How do you grip a surface that is both greasy and charged? This site on Immunity protein 51, from Streptosporangiaceae, mixes aromatic rings with acidic side chains across its strands and loops. A binder has to cover the nonpolar patches without stranding those charges away from water.

Our binder is a nanobody. All structures and binding effects here are model predictions, so experiments might show something different.

Target sequence: MIAFDGIFYRITDPEFEMTIPAWDGHEPDTADEADATITFRDGSRRYATFMTMDVVRRNMDKNVRTGECLGGRYFWCSDLIIIRDAGFDSMAAAIRDLISSGDIEGACGLLAPDDDDGEK

Starting nanobody: QLQLVESGGGLVQAGGSMRLSCAASRNLDYILMGWHRQAPGKQRELVAKILGVRISYADSVKGRFTISRDNTKNTVYLQMNSLKVEDTAVYYCAAYDLTTIQGYWGQGTQVTVSS

Computed backbone of the complex, before any changes:
């Protein structure tokens, strides 16, 4: 199920909820990239960056122009998951599979609270 | 827990420039920062937002406004050029913390563009 609150899309799965900031041109069925916060049933959160291969290529081409990453000679971002097909359904399916295979912790970085030590 | 302090508003003539600043009380990692504005009698609208390298603008300000950030100062800027009377509004800094999925707003700063 997908809900929209004007800023975020929320995609609900039995195992988790994905929260994705909305960007122009990135609708639920056409989004080829997303920054996702994944909330699990125990309340813990992880981060994933989804891109299609075309998005990776476009970022590397931009880096040629800007000089970033040795002028586009490599590309990296944390917690990257490359999807073949655009859409939030493809992204959710990837997360579901990573949970099932036991790879979610290696693929998606744990989000710690901003500052846990007594600052609450 | 995230505090936002806005500055830089005021009166400016049409065609002029102004820069708004929004200082956050902590680092901007995983924080979606945005500028919204609300003109008298109108609904609040998103003007610009930034997360990491991703930037988005409302159509009405593309080419005239630039959002940027300085992570060493935990500060986001809105550079407004070629200002028009219709840009007159209260401008609000907003932060959306992706680690907690909570939103925070600044107090707002008035921008008035005179003809």
């Amino acid at each position: 199920m997908i809900a929209f609150d004007g800023i975020f899309y929320r995609i609900t799965d039995p195992e988790f909820e994905m929260t994705i900031p909305a960007w122009d041109g990135h609708e639920p069925d056409t989004a080829d990239e997303a920054d996702a916060t994944i909330t699990f049933r125990d309340g813990s959160r992880r981060y994933a960056t989804f891109m299609t291969m075309d998005v990776v290529r476009r970022n590397m081409d931009k880096n040629v122009r800007t000089g970033e990453c040795l002028g586009g000679r490599y590309f990296w971002c944390s917690d990257l998951i490359i999807i073949r097909d655009a859409g939030f359904d493809s992204m959710a399916a990837a997360i579901r599979d990573l949970i099932s295979s036991g790879d979610i912790e290696g693929a998606c970085g744990l989000l710690a609270p901003d500052d846990d030590d007594g600052e609450k | 827990q995230l505090q936002l302090v806005e500055s830089g508003g005021g009166l400016v003539q049409a065609g002029g420039s102004m820069r708004l600043s929004c200082a956050a009380s902590r680092n901007l990692d995983y924080i979606l920062m945005g500028w919204h504005r609300q003109a008298p009698g109108k609904q609040r609208e998103l003007v610009a937002k930034i997360l990491g390298v991703r930037i988005s603008y409302a159509d009405s300000v593309k080419g005239r406004f630039t959002i940027s950030r300085d992570n060493t100062k935990n500060t986001v800027y809105l550079q407004m050029n070629s200002l028009k009377v219709e840009d007159t509004a209260v401008y609000y800094c907003a932060a959306y913390d992706l680690t907690t999925i909570q939103g925070y707003w600044g107090q707002g700063t008035q921008v008035t563009v005179s003809s």

Numbering is sequential along each chain, with no antibody scheme. Target residues are labelled as such, and all others are the nanobody's. Each mutant is made from the current lead, the best design so far.

## Mutant 1

Problem: In the CDR2 loop, Arg54 forms salt bridges with target Glu33 and Asp35, Ser56 touches target Trp23, and Tyr57 grazes target Asp24. With Arg54 to Gly, Ser56 to Arg and Tyr57 to Phe, does the nanobody bind less well?

Solution: No, about as well in the model. The pose shifts and Arg56 pairs with target Glu33, perhaps standing in for the lost arginine. The starting design stays.

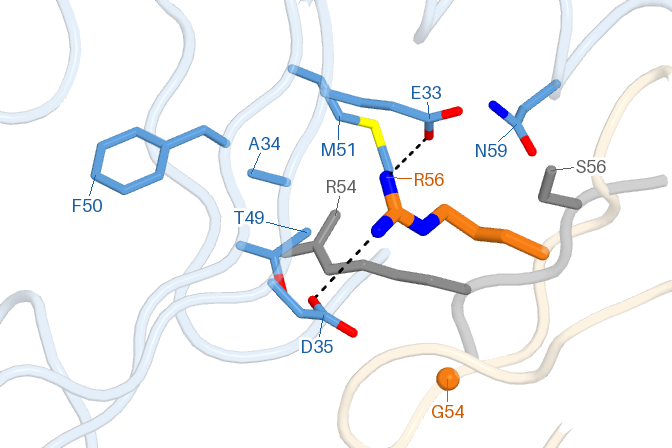
Ser56 to Arg and Arg54 to Gly near target Glu33, Asp35 and Met51, with the old binder overlaid on the new pose (old side chains gray, new orange, target blue). These views use one predicted model apiece and draw its polar contacts as dashes; some don't hold up in repeat predictions, and the text doesn't count them.

## Mutant 2

Problem: Thr99 in CDR3 touches target Leu111, and its backbone hydrogen-bonds to target Arg45. Would Thr99 to Gln make a stronger or weaker binder?

Solution: Neither; predicted binding is comparable, and the swap is dropped. Both contacts survive, and an added hydrogen bond to the backbone of target Ala112 brings no evident benefit.

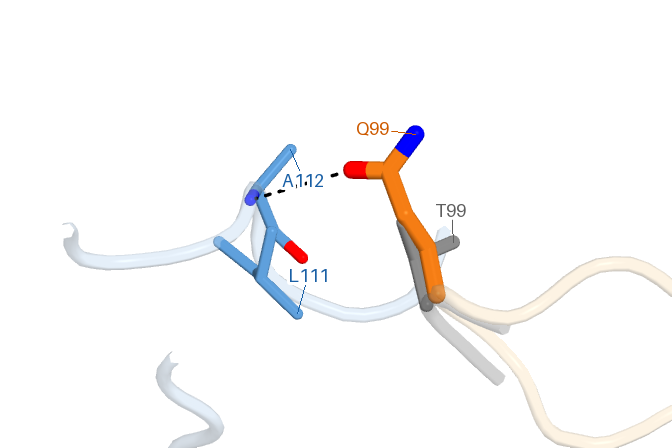
Thr99 to Gln beside target Leu111 and Ala112.

## Mutant 3

Problem: In CDR3, Tyr96 rests on target Ile7 and Phe8, and Ile101 on target Thr19 and Thr37. How do Tyr96 to Val, Ile101 to Glu and the charge-removing Arg54 to Val change affinity?

Solution: They probably lower it, with no reliable pose predicted. Lost salt bridges and reduced nonpolar contact could both contribute.

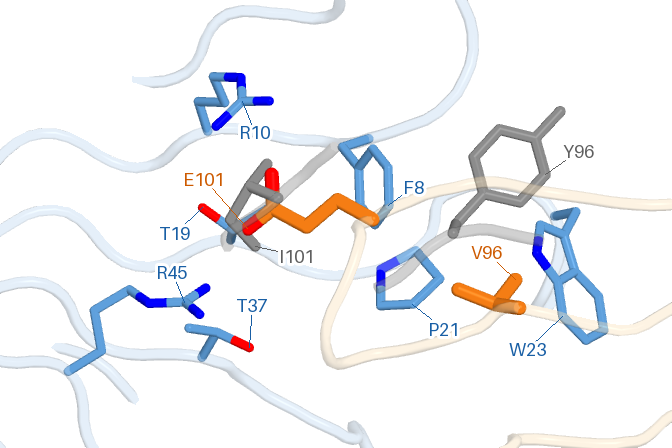
Ile101 to Glu and Tyr96 to Val near target Phe8, Thr19 and Thr37.

## Mutant 4

Problem: Ser56 lies against target Trp23. Does Ser56 to Ile lose affinity?

Solution: No, predicted affinity is roughly preserved, and the current lead stands. The pose shifts, placing Ile56 against target Glu33, so serine's contact seems dispensable.

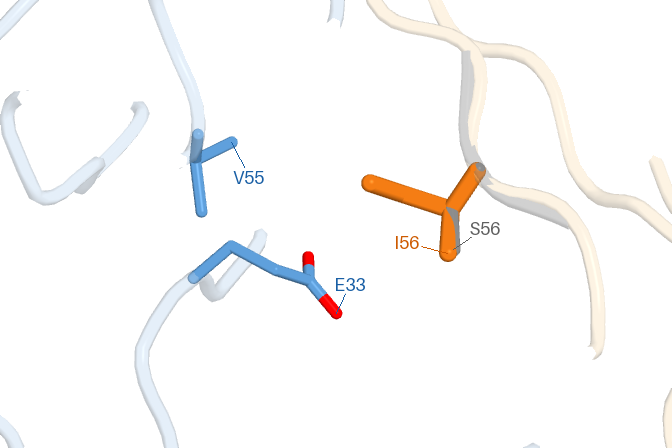
Ser56 to Ile near target Glu33 and Val55, with the old binder overlaid on the new pose.

## Mutant 5

Problem: Arg54 pairs with the target's acids, Tyr96 meets target Phe8, and Thr100 skims target Arg45. Do Arg54 to Asn, Tyr96 to His and Thr100 to Gln outperform the current lead?

Solution: No, the mutant is predicted to underperform, and its placement is uncertain. Neutral asparagine and a smaller, more polar ring may be poor substitutes.

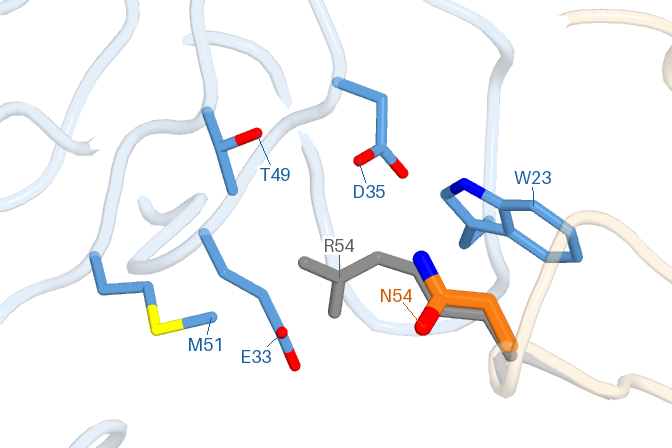
Arg54 to Asn, overlaid on the earlier pose, near target Trp23, Glu33 and Asp35.

## Mutant 6

Problem: Gly103 in CDR3 has no steady target contact. Which way does affinity move with Gly103 to Ser?

Solution: Upward in the model, making this the current lead. Ser103 touches target Phe8 and the pose shifts: framework residues His36 and Leu46 reach target Trp23, while Lys49 pairs with target Asp24. Serine is less flexible than glycine and may steady the loop.

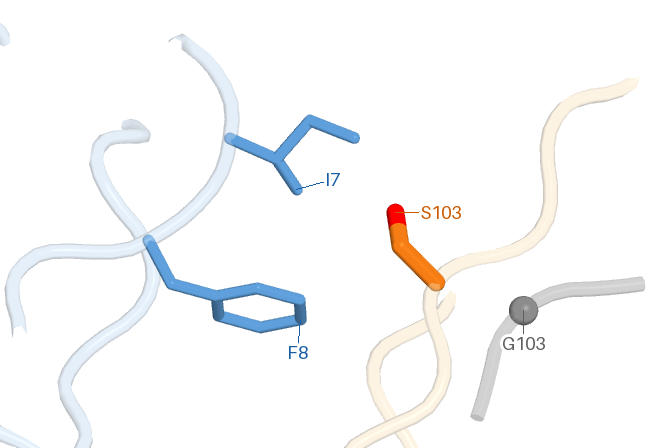
Gly103 to Ser beside target Ile7 and Phe8.

## Mutant 7

Problem: Arg54 pairs with target Asp35, Tyr96 now spans target Phe8, Pro21 and Trp23, and Thr99 bonds to target Arg45. With Arg54 to His, Tyr96 to Asn and Thr99 to Val, does the nanobody bind less well?

Solution: Yes, far less well by prediction, with no dependable pose. Histidine probably cannot match arginine's charge and reach, nor asparagine tyrosine's broad face.

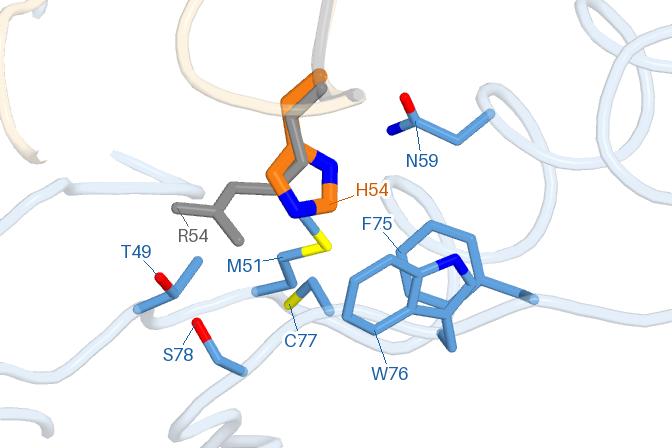
Arg54 to His near target Thr49, Met51 and Cys77.

## Mutant 8

Problem: Leu32 in CDR1 sits against target Trp23 and Asp35. Would Leu32 to Tyr make a stronger or weaker binder?

Solution: Much weaker, the model predicts, and no convincing pose emerges. This lone swap suggests there is too little room for a large ring.

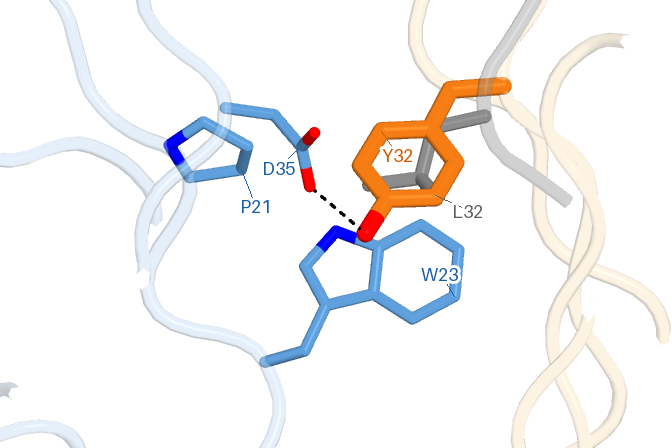
Leu32 to Tyr near target Pro21, Trp23 and Asp35.

## Mutant 9

Problem: Tyr30 in CDR1 touches target Leu111, while Tyr96 and Ser103 share target Phe8. How do Tyr30 to Leu, Tyr96 to Lys and Ser103 to Arg change affinity?

Solution: They probably lower it sharply, and the predicted pose is unreliable. Two positive charges beside a nonpolar patch may be costly to bury.

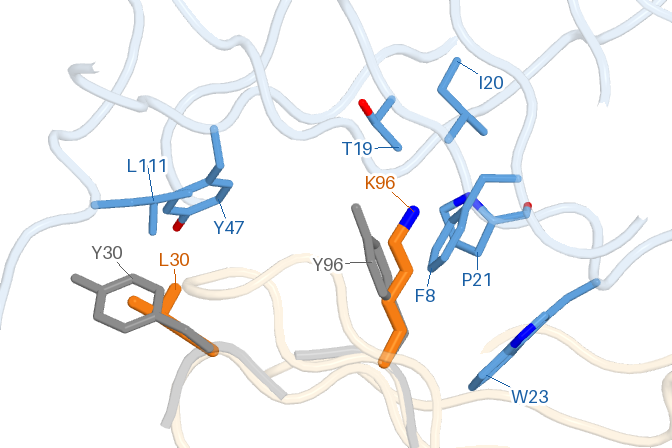
Tyr96 to Lys and Tyr30 to Leu, overlaid on the earlier pose, near target Phe8, Trp23 and Leu111.

## Mutant 10

Problem: Met33 grazes target Trp23, Ala94 rests on it, and Leu98's backbone bonds to target Thr37. Do Met33 to Phe, Ala94 to Gln and Leu98 to Phe cost affinity?

Solution: No, predicted affinity rises, and all three enter the current lead. Phe98 keeps the bond and covers target Pro21, Asp35, Ala36 and Tyr47. That broad contact is a plausible cause, though no swap is isolated.

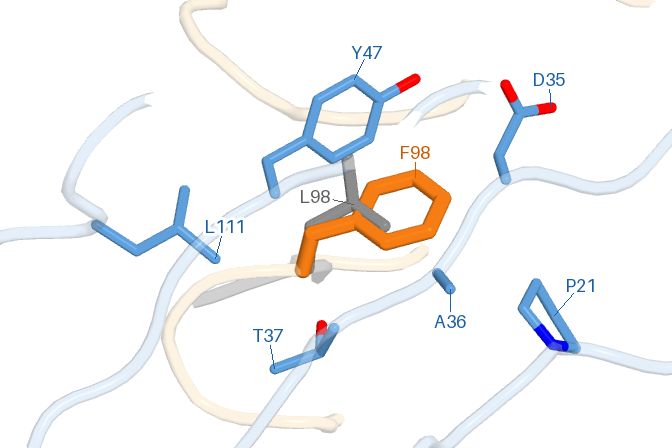
Leu98 to Phe among target Pro21, Asp35, Ala36 and Tyr47.

## Mutant 11

Problem: Val53 touches target Trp76, Tyr96 meets target Phe8 and Trp23, and Ile101 covers target Thr19 and Thr37. Do Val53 to Trp, Tyr96 to Val and Ile101 to Glu outperform the current lead?

Solution: No, predicted binding is far poorer, with no trustworthy pose. The two CDR3 swaps also featured in Mutant 3, which casts suspicion on them, though tryptophan's bulk could contribute.

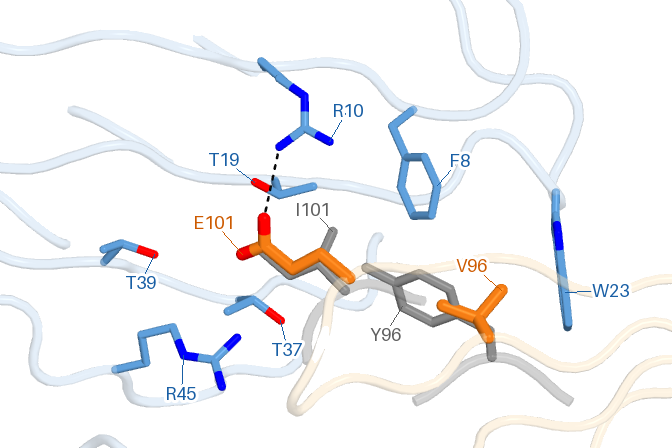
Ile101 to Glu and Tyr96 to Val near target Phe8, Thr19 and Trp23.

## Mutant 12

Problem: Arg26 brushes target Asp114, Arg54 pairs with target Asp35, and Thr99 contacts target Arg45 and Leu111. Which way does affinity move with Arg26 to Gln, Arg54 to Gly and Thr99 to Ile?

Solution: Steeply downward in the model, leaving the pose uncertain. Unlike Mutant 1, this supplies no replacement arginine, which may explain the difference.

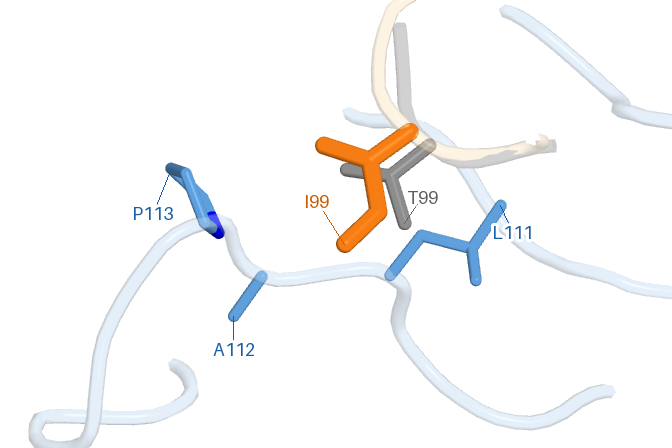
Thr99 to Ile beside target Leu111, Ala112 and Pro113.

## Mutant 13

Problem: Leu32 touches target Trp23, Arg54 engages target Asp35, Tyr47 and Met51, and Thr100 skims target Arg45. With Leu32 to Val, Arg54 to Asn and Thr100 to Tyr, does the nanobody bind less well?

Solution: Yes, far less well by prediction. Val32 still meets target Trp23 and Tyr100 gains target Pro113 and Asp114, but Asn54 hardly reaches the target. The gains apparently cannot offset arginine's lost contacts.

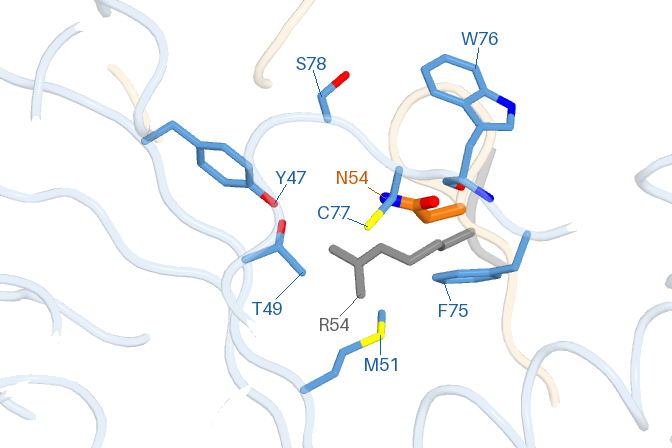
Arg54 to Asn near target Tyr47, Met51 and Cys77.

## Mutant 14

Problem: Asp29 and Ser103 currently lack steady contacts, and Phe33 only grazes target Trp23. Would Asp29 to Gly, Phe33 to Met and Ser103 to Gly make a stronger or weaker binder?

Solution: Weaker, the model predicts. None of the replacements holds the target, so contacts explain little. Two extra glycines might loosen the loops.

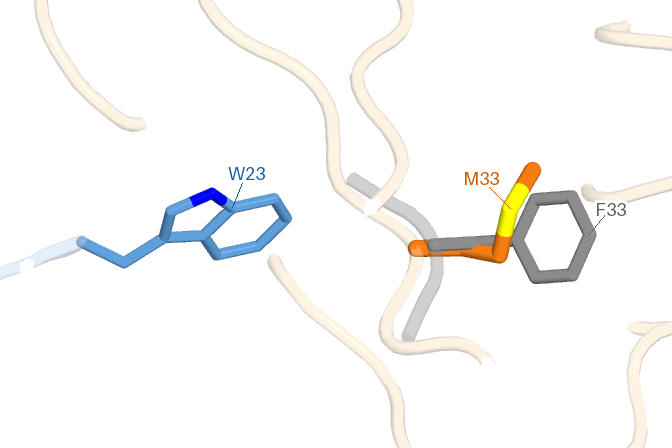
Phe33 to Met near target Trp23.

## Mutant 15

Problem: Arg26 brushes target Asp114, Arg54 pairs with target Asp35, and Thr99 contacts target Arg45 and Leu111. How do Arg26 to Lys, Arg54 to Ser and Thr99 to Arg change affinity?

Solution: They are expected to lower it. Lys26 and Arg99 preserve the old contacts while Ser54 loses touch, making position 54 the likeliest cause.

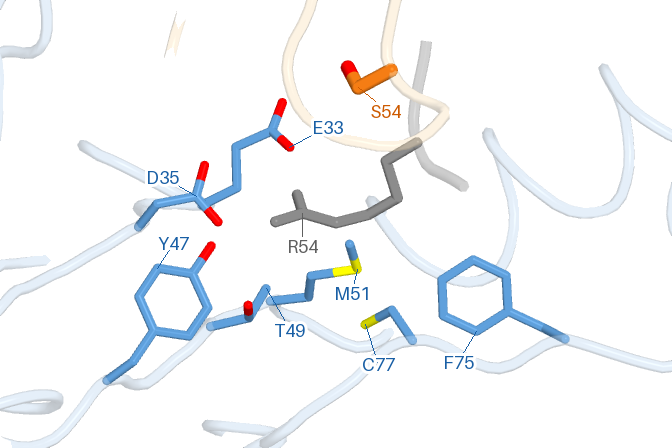
Arg54 to Ser near target Glu33, Asp35 and Tyr47.

## Mutant 16

Problem: Beside the salt-bridging Arg54, Ile55 grazes target Glu68, while Phe98 lies against target Pro21 and Tyr47. Do Arg54 to Trp, Ile55 to Leu and Phe98 to Tyr cost affinity?

Solution: Yes, much of the predicted affinity is lost, with no reliable pose. Tryptophan cannot form a salt bridge, and tyrosine's hydroxyl may fit poorly.

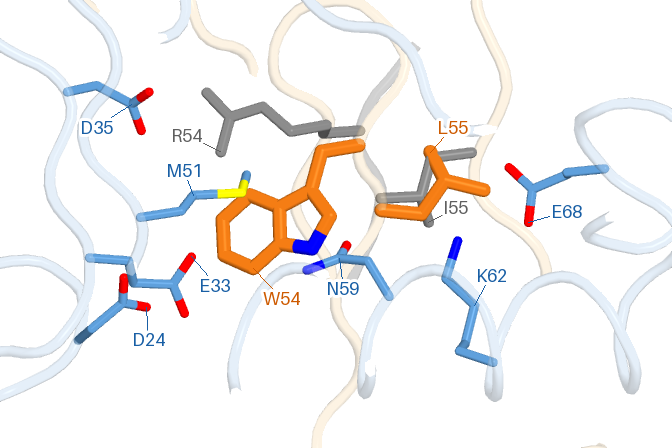
Arg54 to Trp and Ile55 to Leu, overlaid on the earlier pose, near target Glu33, Asp35 and Glu68.

## Mutant 17

Problem: Val53, Arg54 and Gln94 meet target Trp76, Asp35 and Trp23, respectively. Do Val53 to Ile, Arg54 to Tyr and Gln94 to Asn outperform the current lead?

Solution: No, predicted binding falls far short, and the pose is unclear. Trading a flexible positive charge for a neutral ring is the chief suspect.

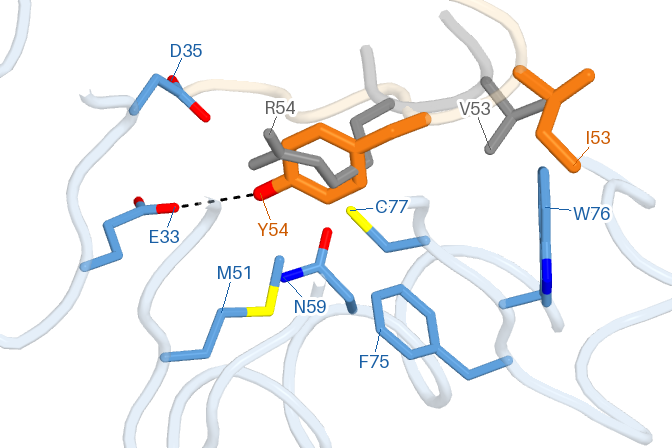
Arg54 to Tyr and Val53 to Ile near target Glu33, Asp35 and Trp76.

## Mutant 18

Problem: Arg26 brushes target Asp114, Leu32 touches target Trp23, and Phe98 spreads across the target's strands. Which way does affinity move with Arg26 to Lys, Leu32 to Ile and Phe98 to Leu?

Solution: Downward in the model. Ile32 retains target Trp23 and adds target Asp35, but Leu98 misses target Asp35 and Ala36. This fits a preference for phenylalanine, although other contacts change too.

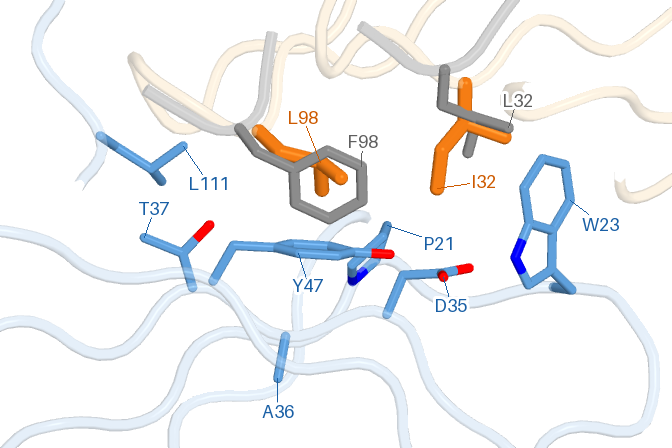
Phe98 to Leu and Leu32 to Ile near target Trp23, Asp35 and Ala36.

## Mutant 19

Problem: Phe33 grazes target Trp23, Gln94 rests on it, and Val53 touches target Trp76. With Phe33 to Met, Val53 to Ile and Gln94 to Ala, does the nanobody bind less well?

Solution: No, it is predicted to bind better, and all three swaps are kept. Each position retains its partner, and His36 regains target Trp23. Isoleucine may cover target Trp76 better, or alanine may make room for His36.

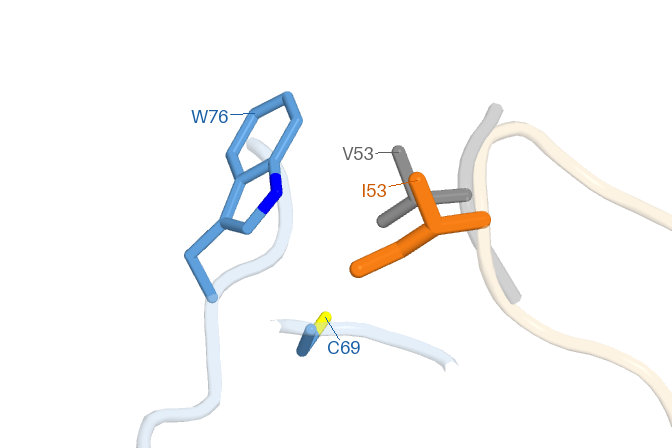
Val53 to Ile beside target Cys69 and Trp76.

## What this target wants

Mutant 19 is the best design overall, with a confident modelled interface and far better predicted binding than the start. Its net swaps are Val53 to Ile, Leu98 to Phe and Gly103 to Ser.

Final nanobody: QLQLVESGGGLVQAGGSMRLSCAASRNLDYILMGWHRQAPGKQRELVAKILGIRISYADSVKGRFTISRDNTKNTVYLQMNSLKVEDTAVYYCAAYDFTTIQSYWGQGTQVTVSS

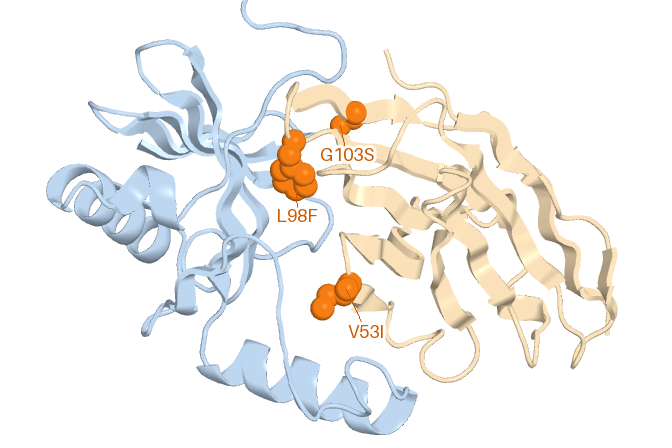
The final complex, with the target pale blue, the binder pale orange and side chains that differ from the start as orange spheres.

The predictions favor close packing around target Trp23, supplied by Leu32, His36, Leu46, Ala94 and Tyr96. Across the target's strands they favor aromatic Phe98 and nonpolar Ile101, with backbone hydrogen bonds from positions 98 and 99. Branched Ile53 suits target Trp76, and serine at 103 is the only improvement shown by a lone swap.

They also favor positive charge in CDR2, with Lys49 facing target Asp24 and Arg54 facing target Glu33 and Asp35. Every mutant lacking Arg54 fares worse except the one that supplies Arg56, though all carry other swaps.

Positions 56 and 99 tolerate some variation. The predictions argue against tyrosine at 32 and, less directly, against stripping CDR2 of its arginine, putting small or charged residues at 96, or placing an acid at 101.